The target is a DciA family protein from Burkholderiales.

Target sequence: MSITLKTPMNMQQAMHGSPMLAQLMRMAEETRACMAVIRPLLPAALRGAVRPGPMQDGTWCLLIAHTAAAAKLRQLAPALLAALRAKGHEVQTLRFKVQPPPDSKIQEKTRWP

Starting nanobody, numbered sequentially along the chain: EVQLVESGGGVVQPGGSLRLSCAASGFTISGSLLYWYRQAAGIERELIASISSDGSTSYVDSVKGRFTISRDNSENTMYLQMNSLRAEDTGLYYCAADVTDRAENTVSLYWGQGTLVTVSS

Backbone model:
Amino acid sequence: MSITLKTPMNMQQAMHGSPMLAQLMRMAEETRACMAVIRPLLPAALRGAVRPGPMQDGTWCLLIAHTAAAAKLRQLAPALLAALRAKGHEVQTLRFKVQPPPDSKIQEKTRWP
Amino acid sequence: EVQLVESGGGVVQPGGSLRLSCAASGFTISGSLLYWYRQAAGIERELIASISSDGSTSYVDSVKGRFTISRDNSENTMYLQMNSLRAEDTGLYYCAADVTDRAENTVSLYWGQGTLVTVSS
Repeated sequence: MSITLKTPMNMQQAMHGSPMLAQLMRMAEETRACMAVIRPLLPAALRGAVRPGPMQDGTWCLLIAHTAAAAKLRQLAPALLAALRAKGHEVQTLRFKVQPPPDSKIQEKTRWP
Repeated sequence: EVQLVESGGGVVQPGGSLRLSCAASGFTISGSLLYWYRQAAGIERELIASISSDGSTSYVDSVKGRFTISRDNSENTMYLQMNSLRAEDTGLYYCAADVTDRAENTVSLYWGQGTLVTVSS
């Protein structure tokens, strides 16, 4: 059992070793590849409103800046899903989550896997 | 549960015609964007035709004028009429549908199992 967020990262690293880091890097690589497939299909105005979220069990969550952008993105979803399939990505479902406004200190996308 | 079942595939001579059907269950097609894809041996599955909920259609150049996609919402079924068939039209034909769930805020792509079309003399 993980003791708490204030538990040193060394203990959790010792329990999991490098497999946890490798999994996080694979997930980050796959979401980056999927984002590269869909970004050209988005209107320029929408590209800044969409960020990649987690992918689990064929469902890819997209983080959307505001409700109007999410509505437009839902209309594009069929084309996005088709493009992802054509490139060999196994994404069955897109989920659209409107990002909460300002009370999260979101790390910039410059954090690399 | 969502299912799509294709039928109507078979063996036909060049220049012949076939009509494929895609019967949907577990959702009503009336609000969905519907597709036909095909996959020839050794090639990626390709989109060949689509039809929106308002009846607007789109085709790839290789099938324009020969294939017609249509929908019958009352029968919950989509069709592909294929005329002037050529050897290069041989392959597995899949129907697909986008299903929107507004409560979960998702759009999901579902596929049928495919029906085989063989164009040979």

All structures and effects on binding described here are computed predictions, plausible but never measured.

## Variant 1: S32A+L33I

In the nanobody's CDR1, S32 had no steady contact with the target, while L33 rested against target P78. Mutating both was predicted to strengthen binding, and this became the best design so far. I33 still touched P78, and A32 made no steady contact, so the contacts do not explain the gain.

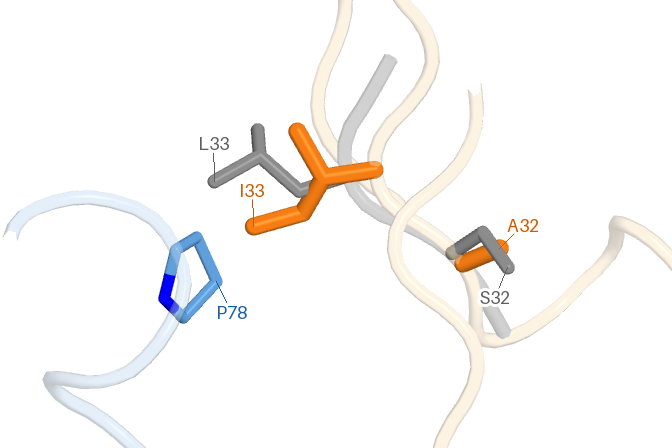
S32A+L33I with target P78, showing old side chains in gray, new ones in orange and target residues in blue. Each close-up shows one of several predicted models, with close polar atoms joined by dashes; the text goes by what most predictions agree on, which may be fewer bonds.

## Variant 2: N105P+V107L+L109I+Y110L

CDR3 residues N105, V107 and L109 formed backbone hydrogen bonds with target F96, L94 and Q92, respectively, as paired strands do. V107 also nestled against target A77 and F96, and Y110 grazed Q92. The variant was far inferior by the score and could not be placed reliably on the target. Proline lacks a backbone NH and may have disturbed the pairing, though any of the mutations could be responsible.

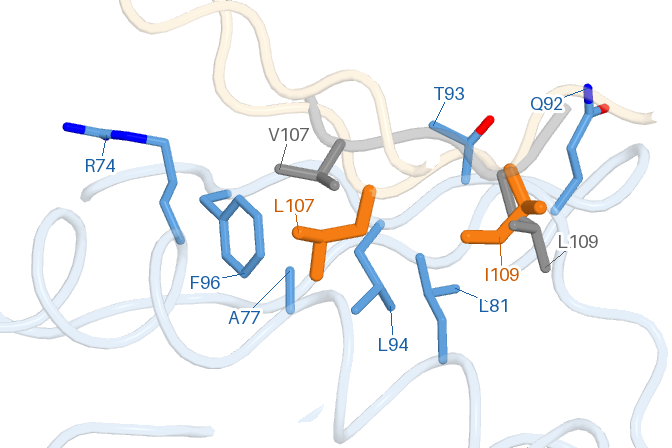
V107L+L109I overlaid on the earlier design's pose, near target A77, L81 and F96.

## Variant 3: V107Y+S108T

V107 lay against target A77 and F96, and S108 hydrogen-bonded to target T93. These mutations were predicted to weaken binding greatly, leaving no dependable model of the complex. Threonine retains a hydroxyl, so the likelier culprit was a tyrosine too large for valine's space.

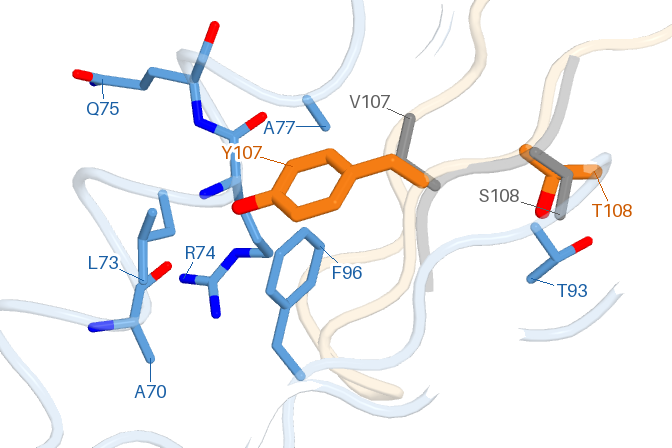
V107Y+S108T overlaid on the earlier design's pose, near target R74, A77, T93 and F96.

## Variant 4: N105I+V107Y+S108N+Y110F

N105 and V107 paired with the target backbone, S108 bonded to target T93, and Y110 brushed target Q92. By the score, the result was far inferior, and its placement was uncertain. Crowding at binder position 107 was again a plausible cause, but it was not tested alone.

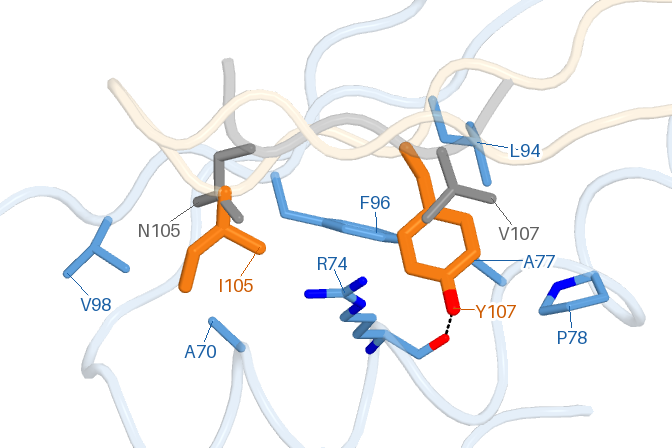
N105I+V107Y near target R74, A77, L94 and F96.

## Variant 5: D98V+N105T+S108Q+Y110S

D98 touched target P78, while N105, S108 and Y110 met target F96, T93 and, lightly, Q92. Predicted binding weakened sharply, and no convincing complex emerged. Keeping V107 was therefore not enough, which suggests that other CDR3 side chains mattered too.

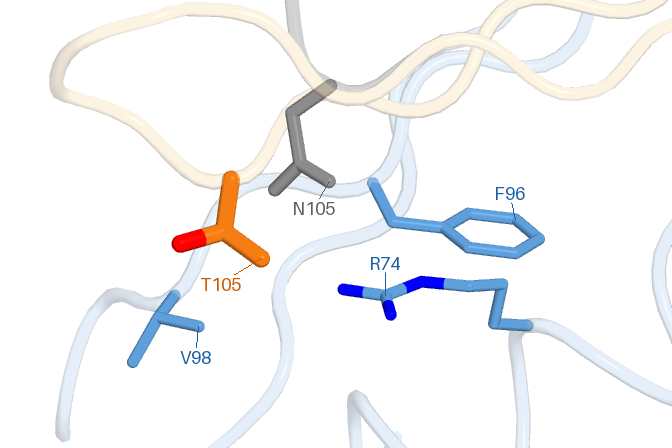
N105T near target R74, F96 and V98.

## Variant 6: D98E+E104D+V107Y+S108H

E104 formed a salt bridge with target R95, while D98, V107 and S108 contacted target P78, A77 and T93, respectively. This variant scored as far inferior and had no reliable pose. Both acidic positions kept their charge, so altered reach or added bulk may have been the problem.

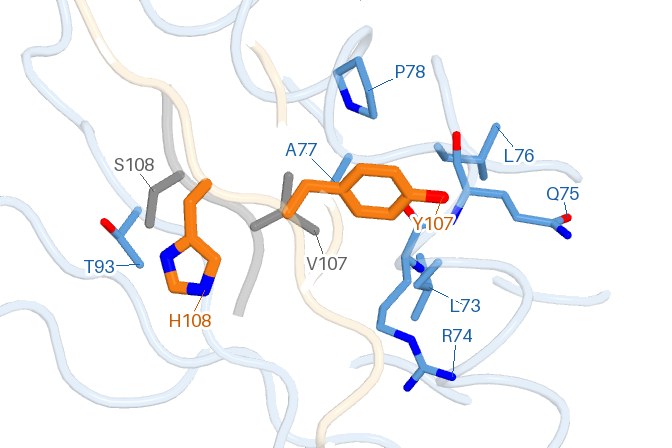
V107Y+S108H overlaid on the earlier design's pose, near target R74, A77 and T93.

## Variant 7: T106S+L109Q+Y110L

T106 lay against target T93 and R95, L109 paired with the backbone of target Q92, and Y110 skimmed that same residue. The combination was predicted to weaken binding. Q109 gained a hydrogen bond to target R85, but S106 lost contact with target T93, and V107 with target F96. The new bond apparently did not make up for the lost packing.

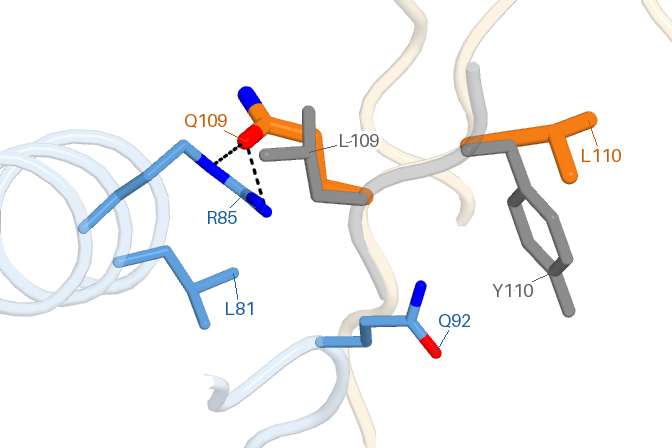
L109Q+Y110L near target L81, R85 and Q92.

## Variant 8: Y35W+N105L

Y35 in CDR1 only just reached target P78, and N105 paired with target F96. The score put this variant far below the best design so far, with its position on the target unresolved. Either tryptophan's bulk or the loss of asparagine's polar amide could account for that.

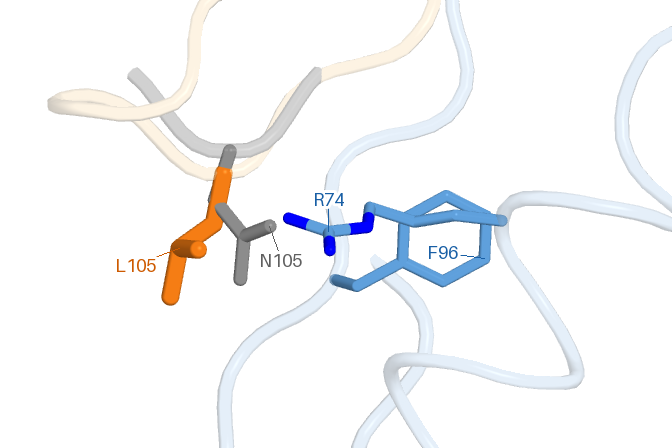
N105L near target R74 and F96.

## Variant 9: D98E+V107D+S108T+Y110F

D98 met target P78, V107 sat against target A77 and F96, S108 bonded to target T93, and Y110 grazed target Q92. Much weaker binding was predicted, without a trustworthy pose. Burying aspartate against nonpolar residues is costly, making V107D a reasonable suspect.

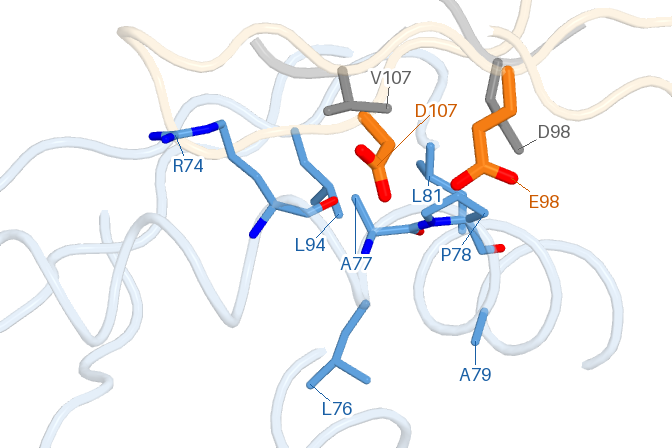
D98E+V107D overlaid on the earlier design's pose, near target A77, P78 and L94.

## Variant 10: S53P+D54G+D98T+L109F

S53 and D54 in CDR2 had no lasting target contacts. D98 touched target P78, and L109 held target Q92 through its backbone. This variant was superior by the score and became the best design so far.

F109 kept the backbone bond and added packing against target L81, A82 and R85. T98 still touched P78, and the new CDR2 residues made no steady contact. A larger hydrophobic side chain covering the target helix is the most visible explanation, although its share of the gain was not isolated.

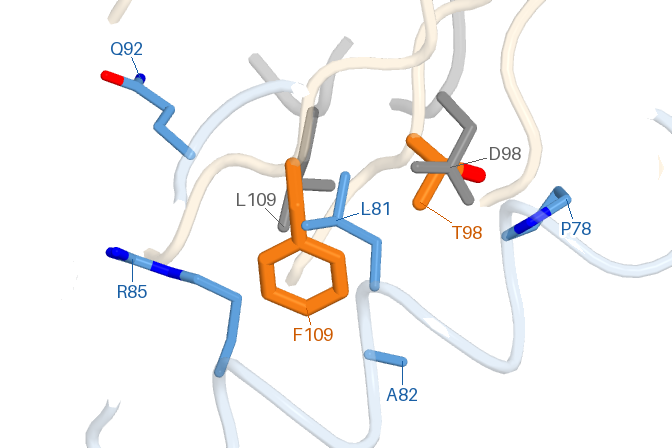
D98T+L109F near target P78, L81, A82 and R85.

## Variant 11: T106N+Y110L

T106 leaned on target T93 and R95, and Y110 now rested on target Q92. Replacing them was predicted to weaken binding severely, and the complex became uncertain. Threonine's branched shape favors an extended backbone, so losing it, or the tyrosine ring, may have loosened the paired segment.

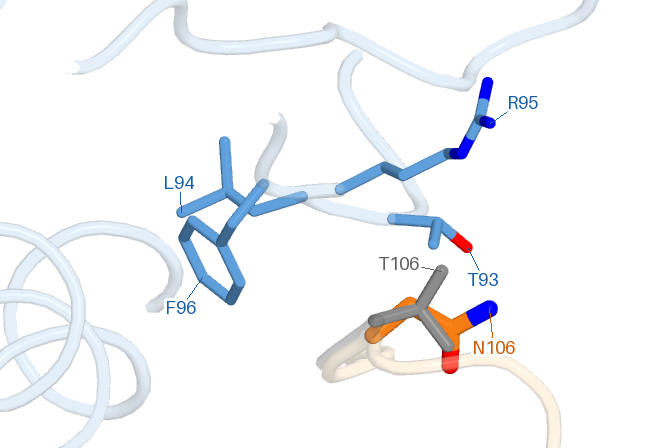
T106N near target T93, L94, R95 and F96.

## Variant 12: T98I+T106I+S108N+F109M

T98 and F109 contacted the target helix, while T106 and S108 both met target T93. The variant was inferior by the score. Most contacts survived, but M109 did not pack against target R85, and binder I33 lost target P78. Binder R45 also came close to R85, so charge repulsion may have compounded the poorer packing.

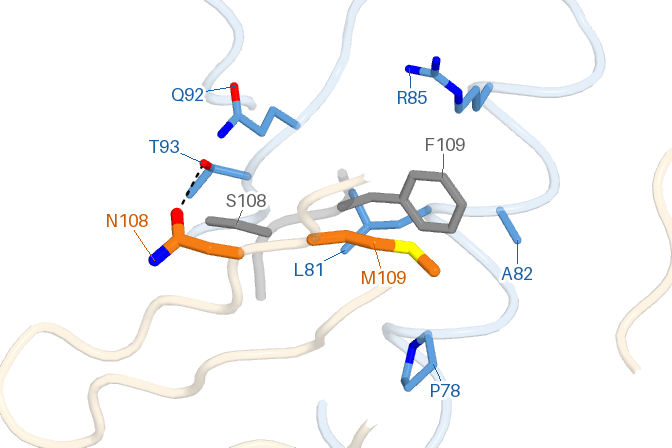
S108N+F109M near target L81, A82, R85 and T93.

## Variant 13: T98V+E104Y+F109I

T98 touched target P78, E104 made a salt bridge and a backbone hydrogen bond with target R95, and F109 covered target L81, A82 and R85. Predicted binding fell steeply, with no well-defined pose. Removing the negative charge and the phenylalanine ring may have undermined two separate parts of the interface.

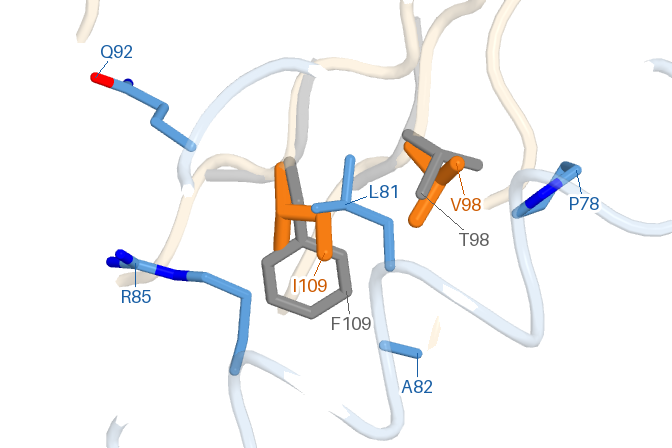
T98V+F109I overlaid on the earlier design's pose, near target P78, L81 and R85.

## Variant 14: I29V+R102L+A103R

None of I29 in CDR1 or R102 and A103 in CDR3 touched the target consistently. Together, the mutations were predicted to strengthen binding greatly, and they were carried forward in the best design so far.

L102 packed against target R74, and the binder's framework residue Y37 gained a hydrogen bond to target R85. V29 and R103 had no steady contacts. Leucine can lie along arginine's nonpolar stem, whereas another arginine would tend to be repelled. That may explain the gain, though indirect effects of the other mutations remain possible.

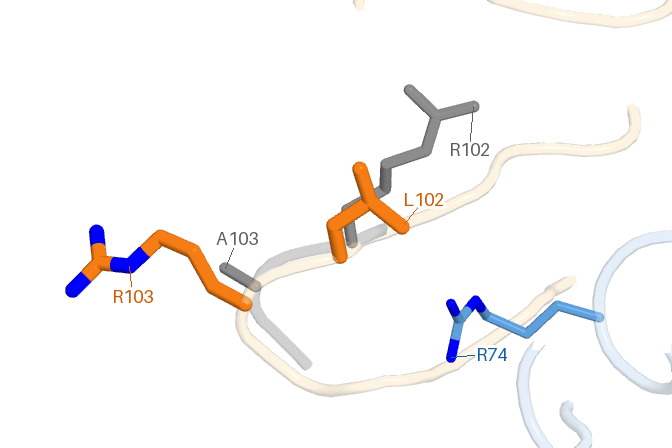
R102L+A103R with target R74.

## Variant 15: T98L+T106Y+S108K+Y110N

T98 rested on target P78, T106 on target T93 and R95, and Y110 on target Q92, while S108 bonded to T93. The variant was far inferior by the score and lacked a credible pose. Larger side chains at 106 and 108 may have crowded the target strand.

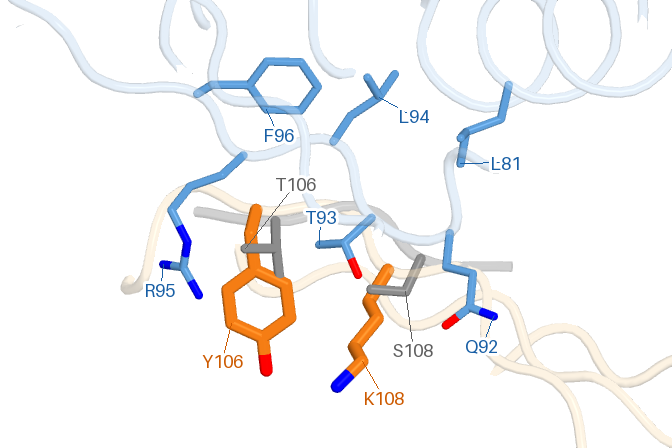
T106Y+S108K near target Q92, T93 and R95.

## Variant 16: T98D+L102T+E104Y+F109I

T98, L102 and F109 lay against target P78, R74 and R85, respectively, while E104 now only brushed target R95. A large loss of binding was predicted, and the arrangement of the two proteins was unclear. Reduced hydrophobic packing at 102 and 109 is one possible reason.

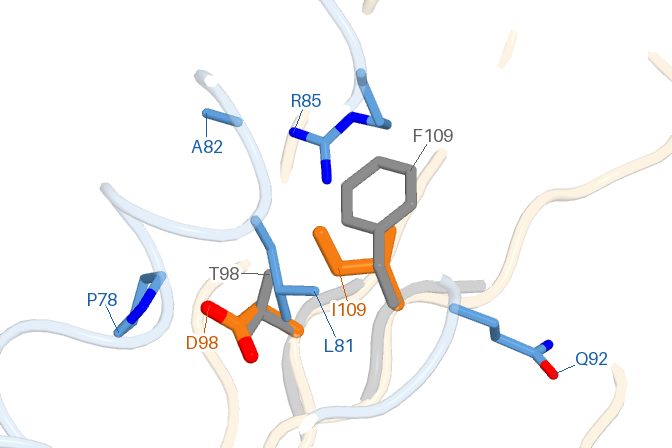
T98D+F109I overlaid on the earlier design's pose, near target P78, L81 and R85.

## Variant 17: S108V+F109M

S108 hydrogen-bonded to target T93, and F109 pressed against target R85 while its backbone held target Q92. This pair scored as inferior. V108 touched target Q92 and T93 but lost the hydrogen bond, and M109 packed against target P78 and L81 instead of R85. Binder W111 gained contact with R85, but Y37 lost its bond there and I33 left P78. Binder R45 approached R85, as in the other F109M variant, suggesting that phenylalanine helped maintain a more favorable orientation.

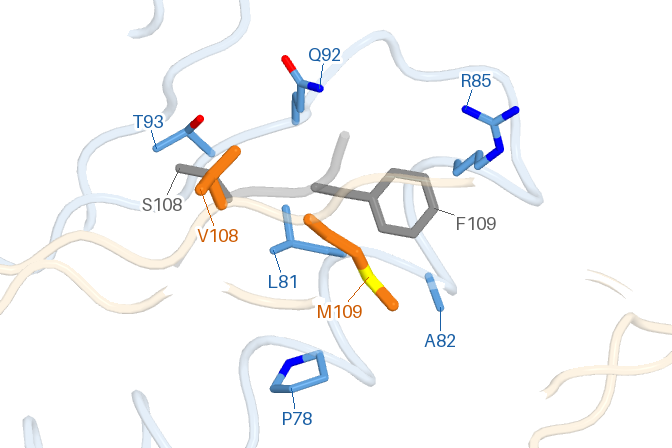
S108V+F109M near target P78, L81, R85 and T93.

## Variant 18: L102R+N105T

L102 packed against target R74, while N105 hydrogen-bonded to both R74 and the backbone of target F96. The mutations were predicted to weaken binding drastically, leaving no reliable complex. They probably cost R74 both partners, since arginine restores a like charge and threonine lacks asparagine's amide and reach.

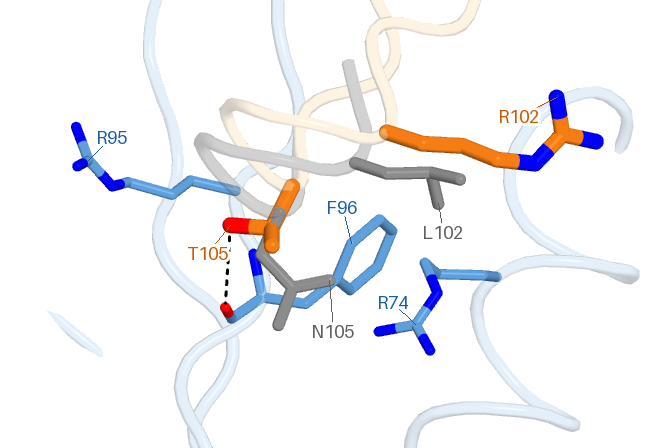
L102R+N105T near target R74, R95 and F96.

## The final design

Variant 14 was the best overall, carrying I29V+S32A+L33I+S53P+D54G+D98T+R102L+A103R+L109F. It was far superior to the starting nanobody by the score, and its interface was predicted with confidence.

Final sequence: EVQLVESGGGVVQPGGSLRLSCAASGFTVSGAILYWYRQAAGIERELIASISPGGSTSYVDSVKGRFTISRDNSENTMYLQMNSLRAEDTGLYYCAATVTDLRENTVSFYWGQGTLVTVSS

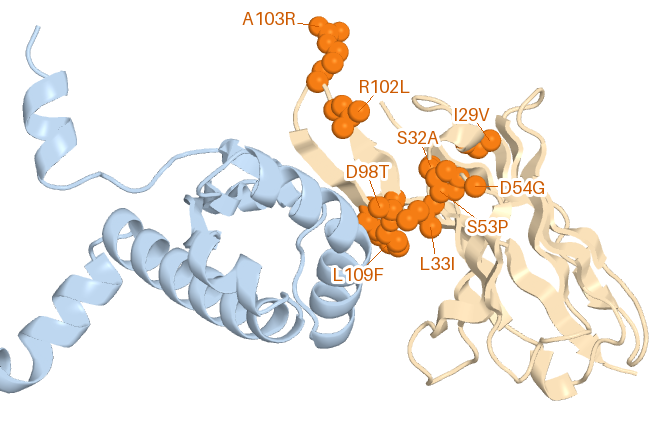
The final complex, with the target in pale blue, the binder in pale orange and side chains that differ from the start as orange spheres.

## What this target wants from a binder

The predictions favored a CDR3 whose backbone at 105, 107 and 109 paired with target F96, L94 and Q92. Its preferred side chains were mostly compact: asparagine at 105 to bond with target R74 and F96, threonine at 106 against target T93 and R95, valine at 107 against target A77 and F96, and serine at 108 to bond with T93.

Around this segment, they favored leucine at 102 against target R74, phenylalanine at 109 and tyrosine at 37 engaging target R85, and tyrosine at 110 on target Q92. Modest branched side chains at 33 and 98 suited target P78.

They disfavored bulk or charge at 107, replacement of N105, and arginines close to target R74 or R85. Because every variant combined several mutations, these preferences for individual positions remain inferences.